# Nanobody swaps against the flagellar protein FliT

Target, FliT from Paenibacillus (possibly a single domain): MNREATEIVFVQLIRISNQILALNLDTFEDLAQLEELQNQQAELMEQVVQVEHSSPEVKAYIEDLKRLEAQINEKLRLNRQDSENQIKKMQNAMKLRGRYQSNQAIQAEGYFVDNQN

Starting nanobody, numbered sequentially along the chain: QVKLQESGGGLVQPGESLTLSCAVSVRISGILAMGWYRQAPGKQREMVASITRRGRTKYLDSVKGRFTVSRDNTKNTVKLQMNSLKPEDTAIYYCNAVRVERFDFNNYWGQGTQVTVSS

This is the structural model for those sequences.
Amino acid sequence: MNREATEIVFVQLIRISNQILALNLDTFEDLAQLEELQNQQAELMEQVVQVEHSSPEVKAYIEDLKRLEAQINEKLRLNRQDSENQIKKMQNAMKLRGRYQSNQAIQAEGYFVDNQN
Amino acid sequence: QVKLQESGGGLVQPGESLTLSCAVSVRISGILAMGWYRQAPGKQREMVASITRRGRTKYLDSVKGRFTVSRDNTKNTVKLQMNSLKPEDTAIYYCNAVRVERFDFNNYWGQGTQVTVSS
Repeated sequence: MNREATEIVFVQLIRISNQILALNLDTFEDLAQLEELQNQQAELMEQVVQVEHSSPEVKAYIEDLKRLEAQINEKLRLNRQDSENQIKKMQNAMKLRGRYQSNQAIQAEGYFVDNQN
Repeated sequence: QVKLQESGGGLVQPGESLTLSCAVSVRISGILAMGWYRQAPGKQREMVASITRRGRTKYLDSVKGRFTVSRDNTKNTVKLQMNSLKPEDTAIYYCNAVRVERFDFNNYWGQGTQVTVSS
């Protein structure tokens, strides 16, 4: 792979990282888009896996990608924590109502944690 | 920590075939790319063949059509089928794996296996 083609792939990787950071992650559509972007990222990584990483330009791209990856991981961590909190709120509401059938999503988890009272 | 172990090297006549195998200590489905390098006396190590997790292959021009790289995720191995061997293929062959975590590229190498094609 020549230098110009390598640069194009790294620029595309940075664009994908920024697209992931821009996702709201509130809907199934956002989560499906996250999966698609992660697949695109994986494919592009395979194209540059054996490029020499000693050049200053490639090192700079990799440092940018590492910075963005750290931001993505923090975004995903915060989203997971919020989702767990929303699940806890839903489970508590179900306990208080007592007589309503659980919806399919809650029923699929199969857990109502009787001893959390 | 990835450990690689090559096997299948040896002494053969021109035109004969060998199959090199590389056993990997971790699940290769998690490794971005694997491949084979070779080094002849007095020369720099050169890439012979590579295969990515998704199956994309690359070959050194001088071995195209003669060598085939493959991976078997079930047996956790990478193989190099070497057909129509020539004296210029004589070298130590090394298995290589590239693992990437958070854009840190880590290369792992086997100890090498000698392939000798008599002249």

All structures and binding effects here are inferred by computation, and none has been observed in an experiment.

Round 1. Q: Binder D104, in CDR3, forms a salt bridge with target K66. How does D104R alter the way the binder is predicted to recognise the target? A: Recognition worsens, and the starting design remains the parent sequence. The variant has no reliable placement on the target, so its contacts are unknown. The likely cause is charge reversal: arginine gives up the salt bridge and brings a positive charge toward a positive lysine.

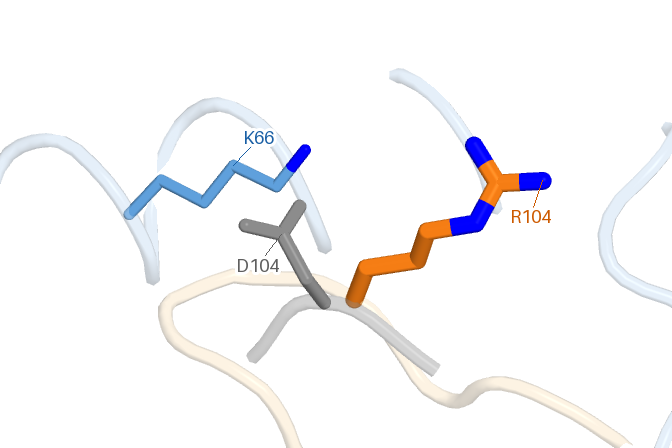
D104R overlaid on the earlier design's pose near target K66, with the old side chain in gray, the new one in orange and target residues in blue. Dashes in these pictures mark polar contacts in a single prediction; the text counts only contacts that most of the models share.

Round 2. Q: Binder R54, in CDR2, makes a salt bridge with target E43 and lies against target E46, with a backbone hydrogen bond there. Binder F103, in CDR3, rests on target M45, L65 and E69. Do R54N and F103T together bring about stronger predicted binding than the parent sequence's? A: No, predicted binding weakens, and both swaps are dropped. The binding position becomes uncertain. Asparagine lacks the charge to pair with glutamate, and threonine covers far less surface than a ring, so either could be responsible.

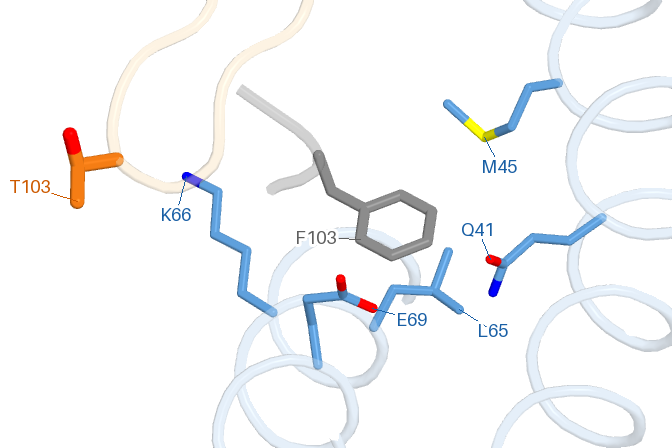
F103T overlaid on the earlier design's pose, among target Q41, M45, L65, K66 and E69.

Round 3. Q: Binder F105, also in CDR3, sits against target M45, H53 and I62. Assuming the F105Y variant were built, would it be expected to beat the parent sequence at binding? A: Probably not; it would fall short, so F105 stays. No dependable complex emerges. Tyrosine adds only a hydroxyl, which suggests that this largely nonpolar spot lacks either the room or a hydrogen-bond partner for it.

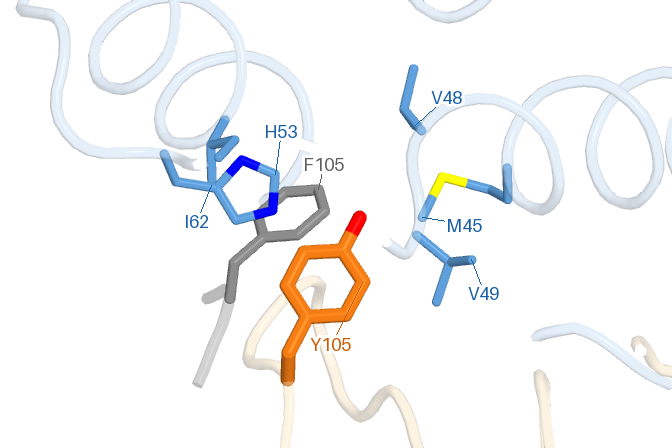
F105Y with target M45, V48, V49, H53 and I62.

Round 4. Q: The rings of binder F103 and F105 both touch target M45, with the first also reaching target L65 and E69, and the second target H53 and I62. How do F103G and F105L change predicted recognition? A: It worsens, and neither is kept. The model cannot settle where this variant sits. Glycine removes a side chain and loosens the loop, while leucine trades a flat ring for a smaller branched group. Lost hydrophobic contact is a plausible cause, though the two effects cannot be separated.

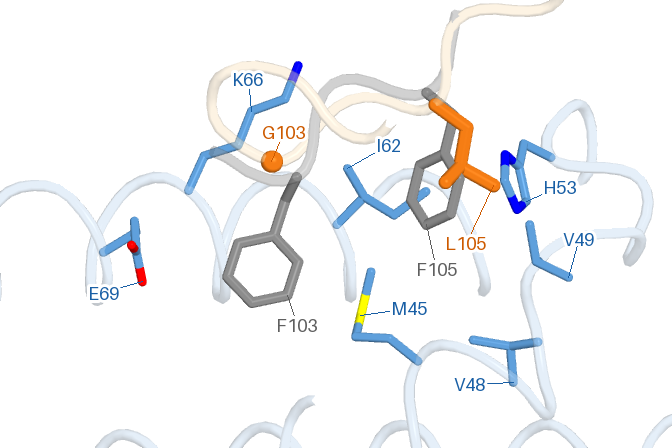
F105L and F103G overlaid on the earlier design's pose, near target M45, V49, H53, I62, K66 and E69.

Round 5. Q: Binder K58, in CDR2, only grazes target Q47, while binder F105 lies on target M45, H53 and I62. Do K58S and F105D bring about stronger computed binding? A: No, computed binding weakens, and the parent sequence stands. The variant's contacts cannot be assigned. Aspartate is the likelier culprit, since burying a charge beside methionine and isoleucine is costly, but K58S is not tested alone.

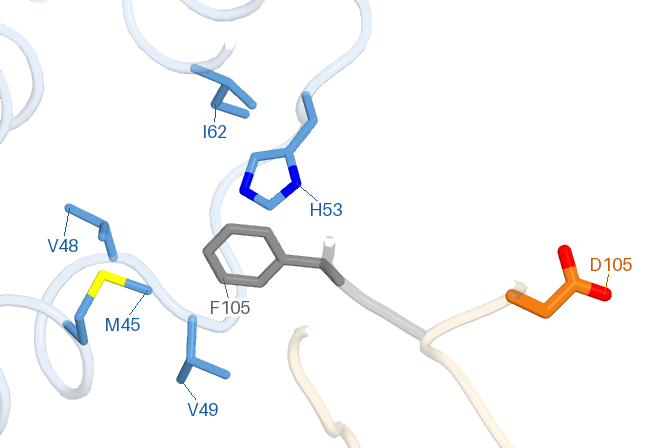
F105D overlaid on the earlier design's pose, beside target M45, V48, V49, H53 and I62.

Round 6. Q: Binder L32, in CDR1, nestles against target M45, E46 and V49, and binder F103 covers target M45, L65 and E69. If a variant with L32W and F103G were built, would it be expected to outdo the parent sequence? A: Probably not; it would bind less well, and both swaps are discarded. Its placement is unresolved. Tryptophan may crowd the target helix at one position, while glycine may leave a gap at the other.

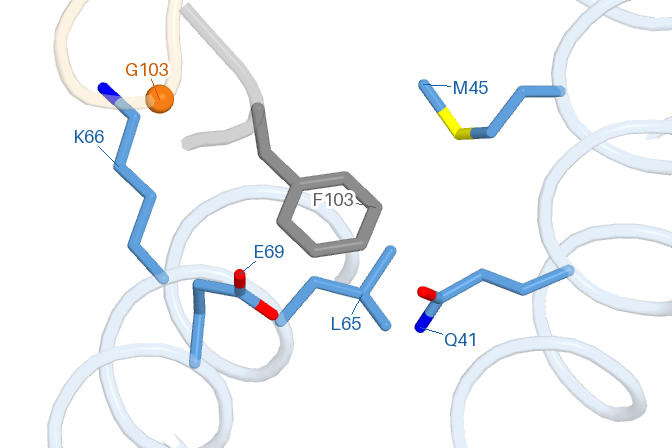
F103G overlaid on the earlier design's pose, with target Q41, M45, L65, K66 and E69.

Round 7. Q: Binder S50, in CDR2, hydrogen-bonds to target Q50, and binder F105 meets target M45, H53 and I62. What do S50D and F105M do to predicted recognition? A: Recognition declines, leaving the parent sequence as it is. No trustworthy binding arrangement is found. Aspartate puts a charge where a small neutral hydroxyl served, and methionine, though hydrophobic, lacks a ring's rigid face. Either change might explain the result.

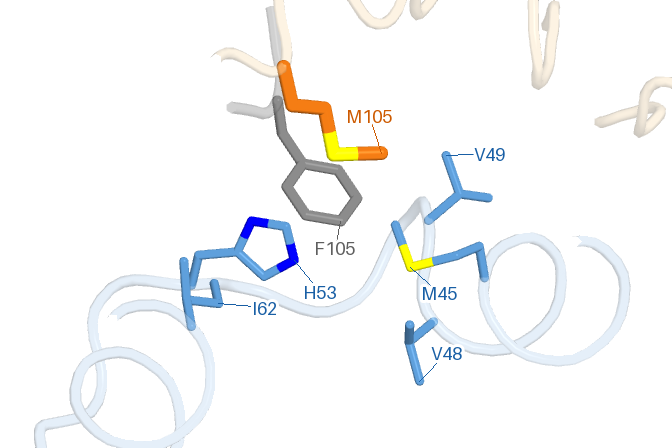
F105M overlaid on the earlier design's pose, near target M45, V48, V49, H53 and I62.

Round 8. Q: F105T, on its own, replaces the binder ring that contacts target M45, H53 and I62. Does it bring about stronger predicted binding? A: No, predicted binding is weaker, and the swap is dropped. The complex is again poorly defined. Threonine is probably too short and polar to span these residues. Taken with F105Y, this suggests that both size and a nonpolar surface matter here.

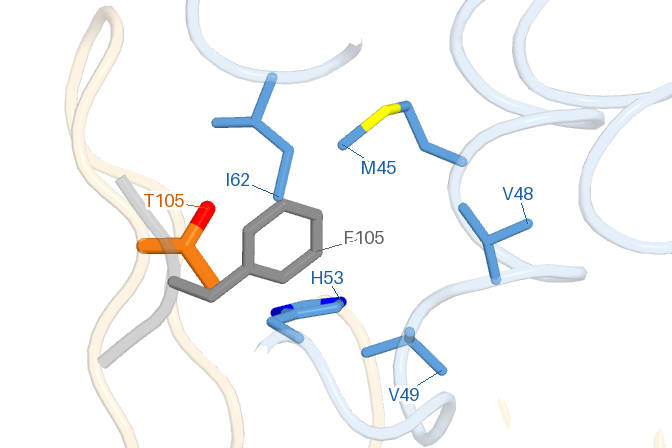
F105T overlaid on the earlier design's pose, among target M45, V48, V49, H53 and I62.

Round 9. Q: Binder S50 hydrogen-bonds to target Q50, and binder D104 pairs with target K66. Assuming S50I and D104E were built in, would the variant be expected to bind better than the parent sequence? A: Probably not; it would trail, so neither carries forward. Where it docks is unclear. Isoleucine cannot make serine's side-chain hydrogen bond, and glutamate keeps the negative charge but holds it farther out. The pairing leaves open whether glutamate alone is tolerated.

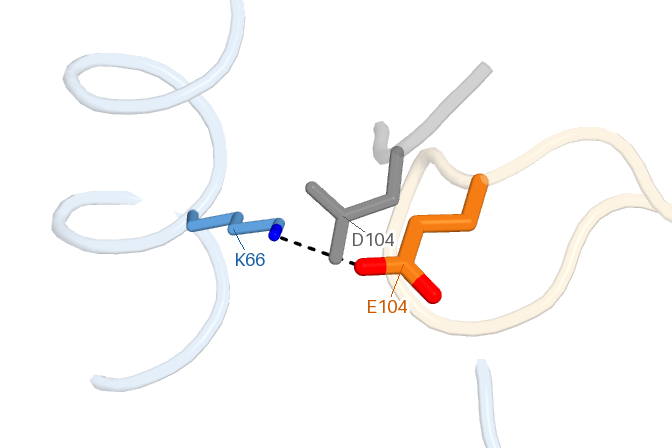
D104E with target K66.

Round 10. Q: Binder T57, in CDR2, has no consistent contact with the target. How does T57L alter predicted recognition? A: Recognition improves, and this variant becomes the parent sequence. Leucine makes no lasting contact either, so the contacts do not explain the gain. An indirect effect on the shape of CDR2 is possible, but remains a guess.

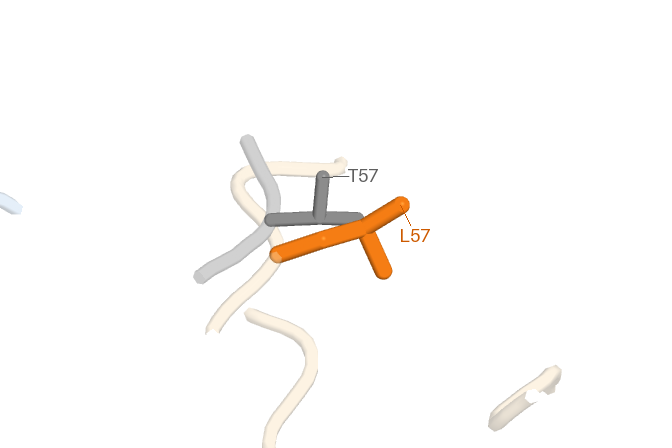
T57L, with no target residue close enough to be drawn.

Round 11. Q: Binder S50 hydrogen-bonds to target Q50, and binder R56, also in CDR2, brushes target E46 and Q47. Do S50N and R56Y bring about stronger predicted binding than the parent sequence's? A: No, predicted binding weakens, and both are set aside. The variant finds no well-defined position. Asparagine can hydrogen-bond but needs more room than serine, and tyrosine removes a positive charge near an acidic stretch of the target. Either could contribute.

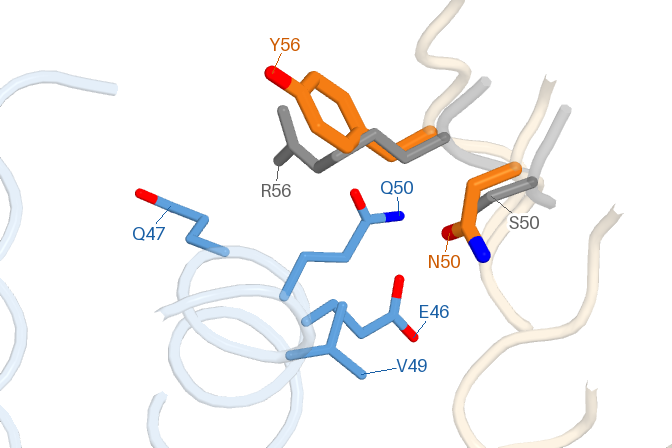
R56Y and S50N with target E46, Q47, V49 and Q50.

Round 12. Q: Binder L32 contacts target M45, E46 and V49, and binder F103 contacts target M45, L65 and E69. Were L32F and F103L built together, would the variant be expected to beat the parent sequence? A: Probably not; it would fall far short, and the parent sequence is retained. Its contacts cannot be read reliably. The swaps exchange a leucine and a phenylalanine, preserving composition, so the loss suggests that each side chain's shape matters as well as its hydrophobicity.

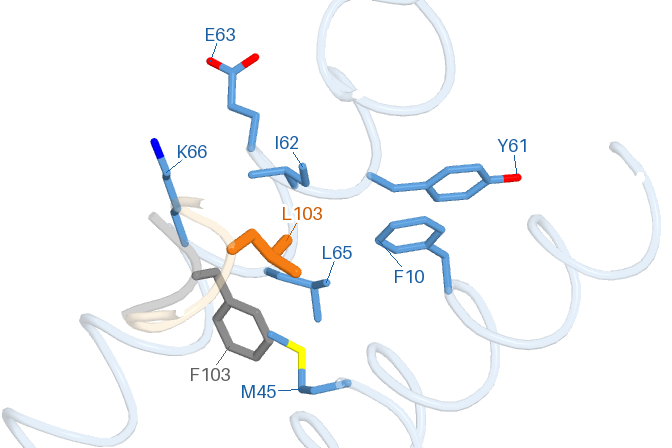
F103L overlaid on the earlier design's pose, near target F10, M45, Y61, I62, L65 and K66.

Round 13. Q: The ring of binder F103 lies on target M45, L65 and E69. How does F103K alone change predicted recognition? A: Recognition worsens sharply, and the swap is dropped. No credible placement is found. Lysine could in principle pair with target E69, but it is slender and charged, and target K66 is nearby. The position appears to need broad nonpolar contact more than a charge.

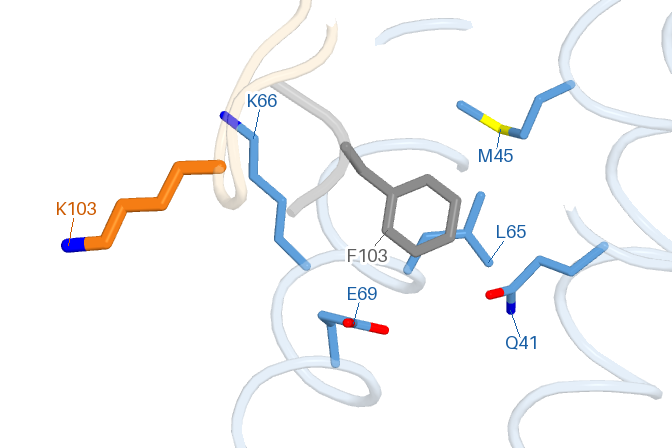
F103K overlaid on the earlier design's pose, among target Q41, M45, L65, K66 and E69.

Round 14. Q: F103W replaces the same binder ring, which touches target M45, L65 and E69. Does it bring about stronger computed binding? A: Yes, stronger computed binding results, and W103 joins L57 in the parent sequence. Tryptophan keeps those contacts and extends to target L13, Q41 and K66. Its larger ring system probably fills more of the space between the target's helices, lying against both nonpolar residues and the carbon stems of polar ones.

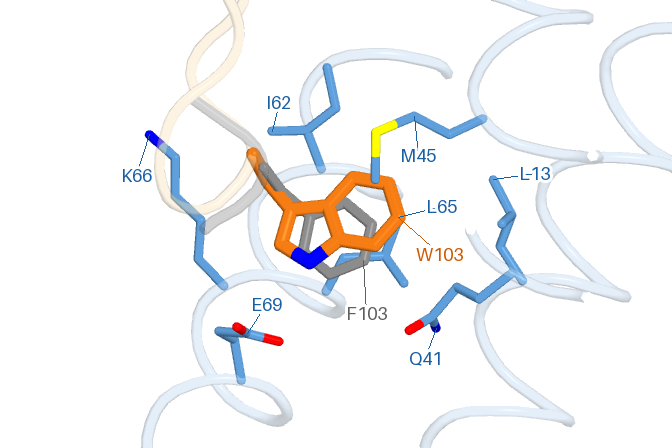
F103W with target L13, Q41, M45, I62, L65, K66 and E69.

Round 15. Q: Binder L32 rests on target M45, E46 and V49, and binder F105 now touches target M45 and I62. Assuming a variant with L32I and F105L were built, would it be expected to surpass the parent sequence? A: Probably not; it would lag far behind, so both swaps are dropped. The binding geometry becomes uncertain. Isoleucine branches closer to the backbone than leucine, and leucine is smaller than phenylalanine. One or both may spoil the fit around target M45.

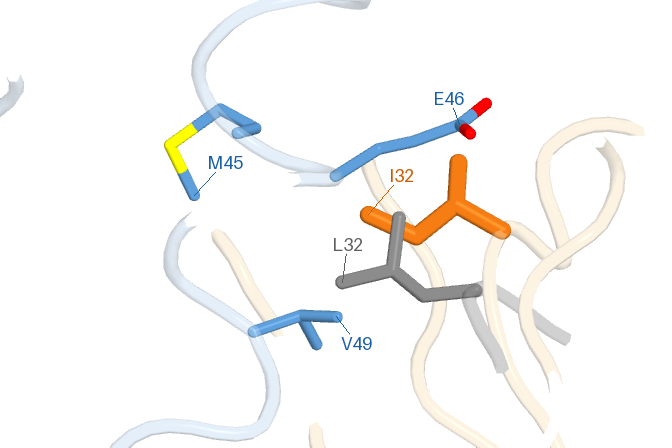
L32I with target M45, E46 and V49.

Round 16. Q: Binder L32 touches target M45, E46 and V49. Binder R54 forms a salt bridge with target E43 and meets target E46 through close contact and a backbone hydrogen bond. How do L32F and R54H alter predicted recognition? A: It becomes much worse, and the parent sequence is kept. Binder F32 touches the same residues as before, and binder H54 lies against target E46 and hydrogen-bonds to it. However, positions 54 and 56 of the binder both lose salt bridges with target E43, and binder F105 loses target M45. Binder R56 gains contact with target E46, and binder K58 a hydrogen bond to the backbone of target Q47. The losses seem to outweigh these gains, though neither swap can be singled out.

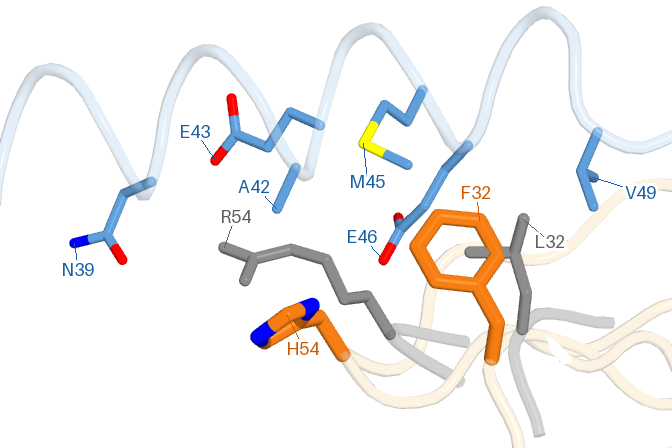
L32F and R54H with target N39, A42, E43, M45, E46 and V49.

Round 17. Q: Binder M34, in CDR1, has no regular contact with the target, and binder R102, in CDR3, only skims target K66. Do M34L and R102S bring about stronger predicted binding than the parent sequence's? A: Yes, predicted binding strengthens, and both carry forward. Binder L34 still makes no regular contact, and binder S102 lightly touches target K66 and E69. At target Q50, binder K58 gains a hydrogen bond and framework M47 gains contact, while binder Y37 loses its hydrogen bond. Binder F105 regains target H53. Serine may relieve repulsion from target K66, or leucine may adjust the nanobody's core, but their shares are unknown.

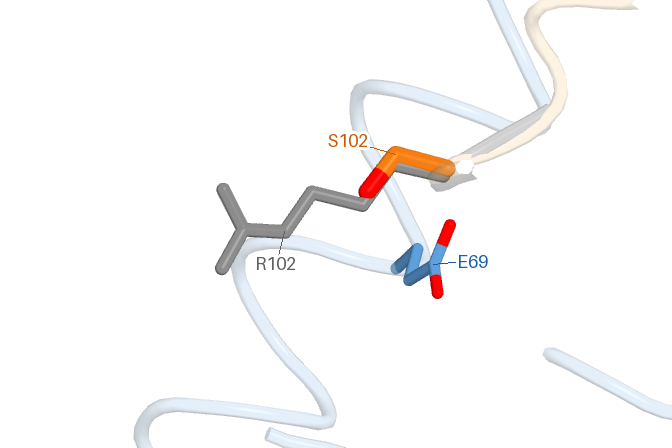
R102S with target E69.

The best design overall carries M34L, T57L, R102S and F103W. It is predicted to bind far better than the starting nanobody, with a confidently modelled interface.

Final sequence: QVKLQESGGGLVQPGESLTLSCAVSVRISGILALGWYRQAPGKQREMVASITRRGRLKYLDSVKGRFTVSRDNTKNTVKLQMNSLKPEDTAIYYCNAVRVESWDFNNYWGQGTQVTVSS

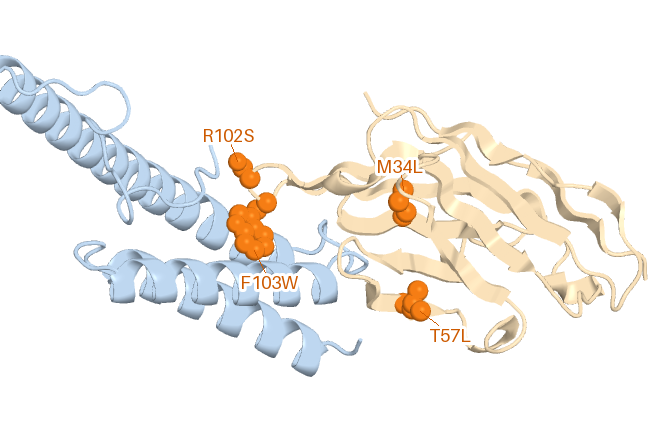
The whole final complex, with the target in pale blue, the binder in pale orange and the side chains that differ from the start as orange spheres.

For this target, the predictions favor hydrophobic cover around its M45, led by two rings in CDR3. Binder position 103 does best as tryptophan, which in the final design spans target L13, Q41, M45, I62, L65, K66 and E69. Binder position 105 does best as phenylalanine, against target M45, H53 and I62. Binder L32, A33, V98 and V100 complete the nonpolar contact over target M45 and V49.

Around that patch, the predictions favor a negative D104 on the binder facing target K66, and hydrogen bonds from binder S50 and K58 to target Q50 and from binder T52 and R54 to target E46. The final design has no salt bridge with target E43, so that pairing appears dispensable. Binder L34, L57 and S102 belong to the favored sequence, although direct contacts do little to explain why.

The predictions argue against a positive charge at binder position 103 or 104, and against a small polar residue or an added hydroxyl at 105. Every variant that replaces binder L32, S50 or R54 also fares worse, but always alongside another swap, so the case for keeping those residues is less certain.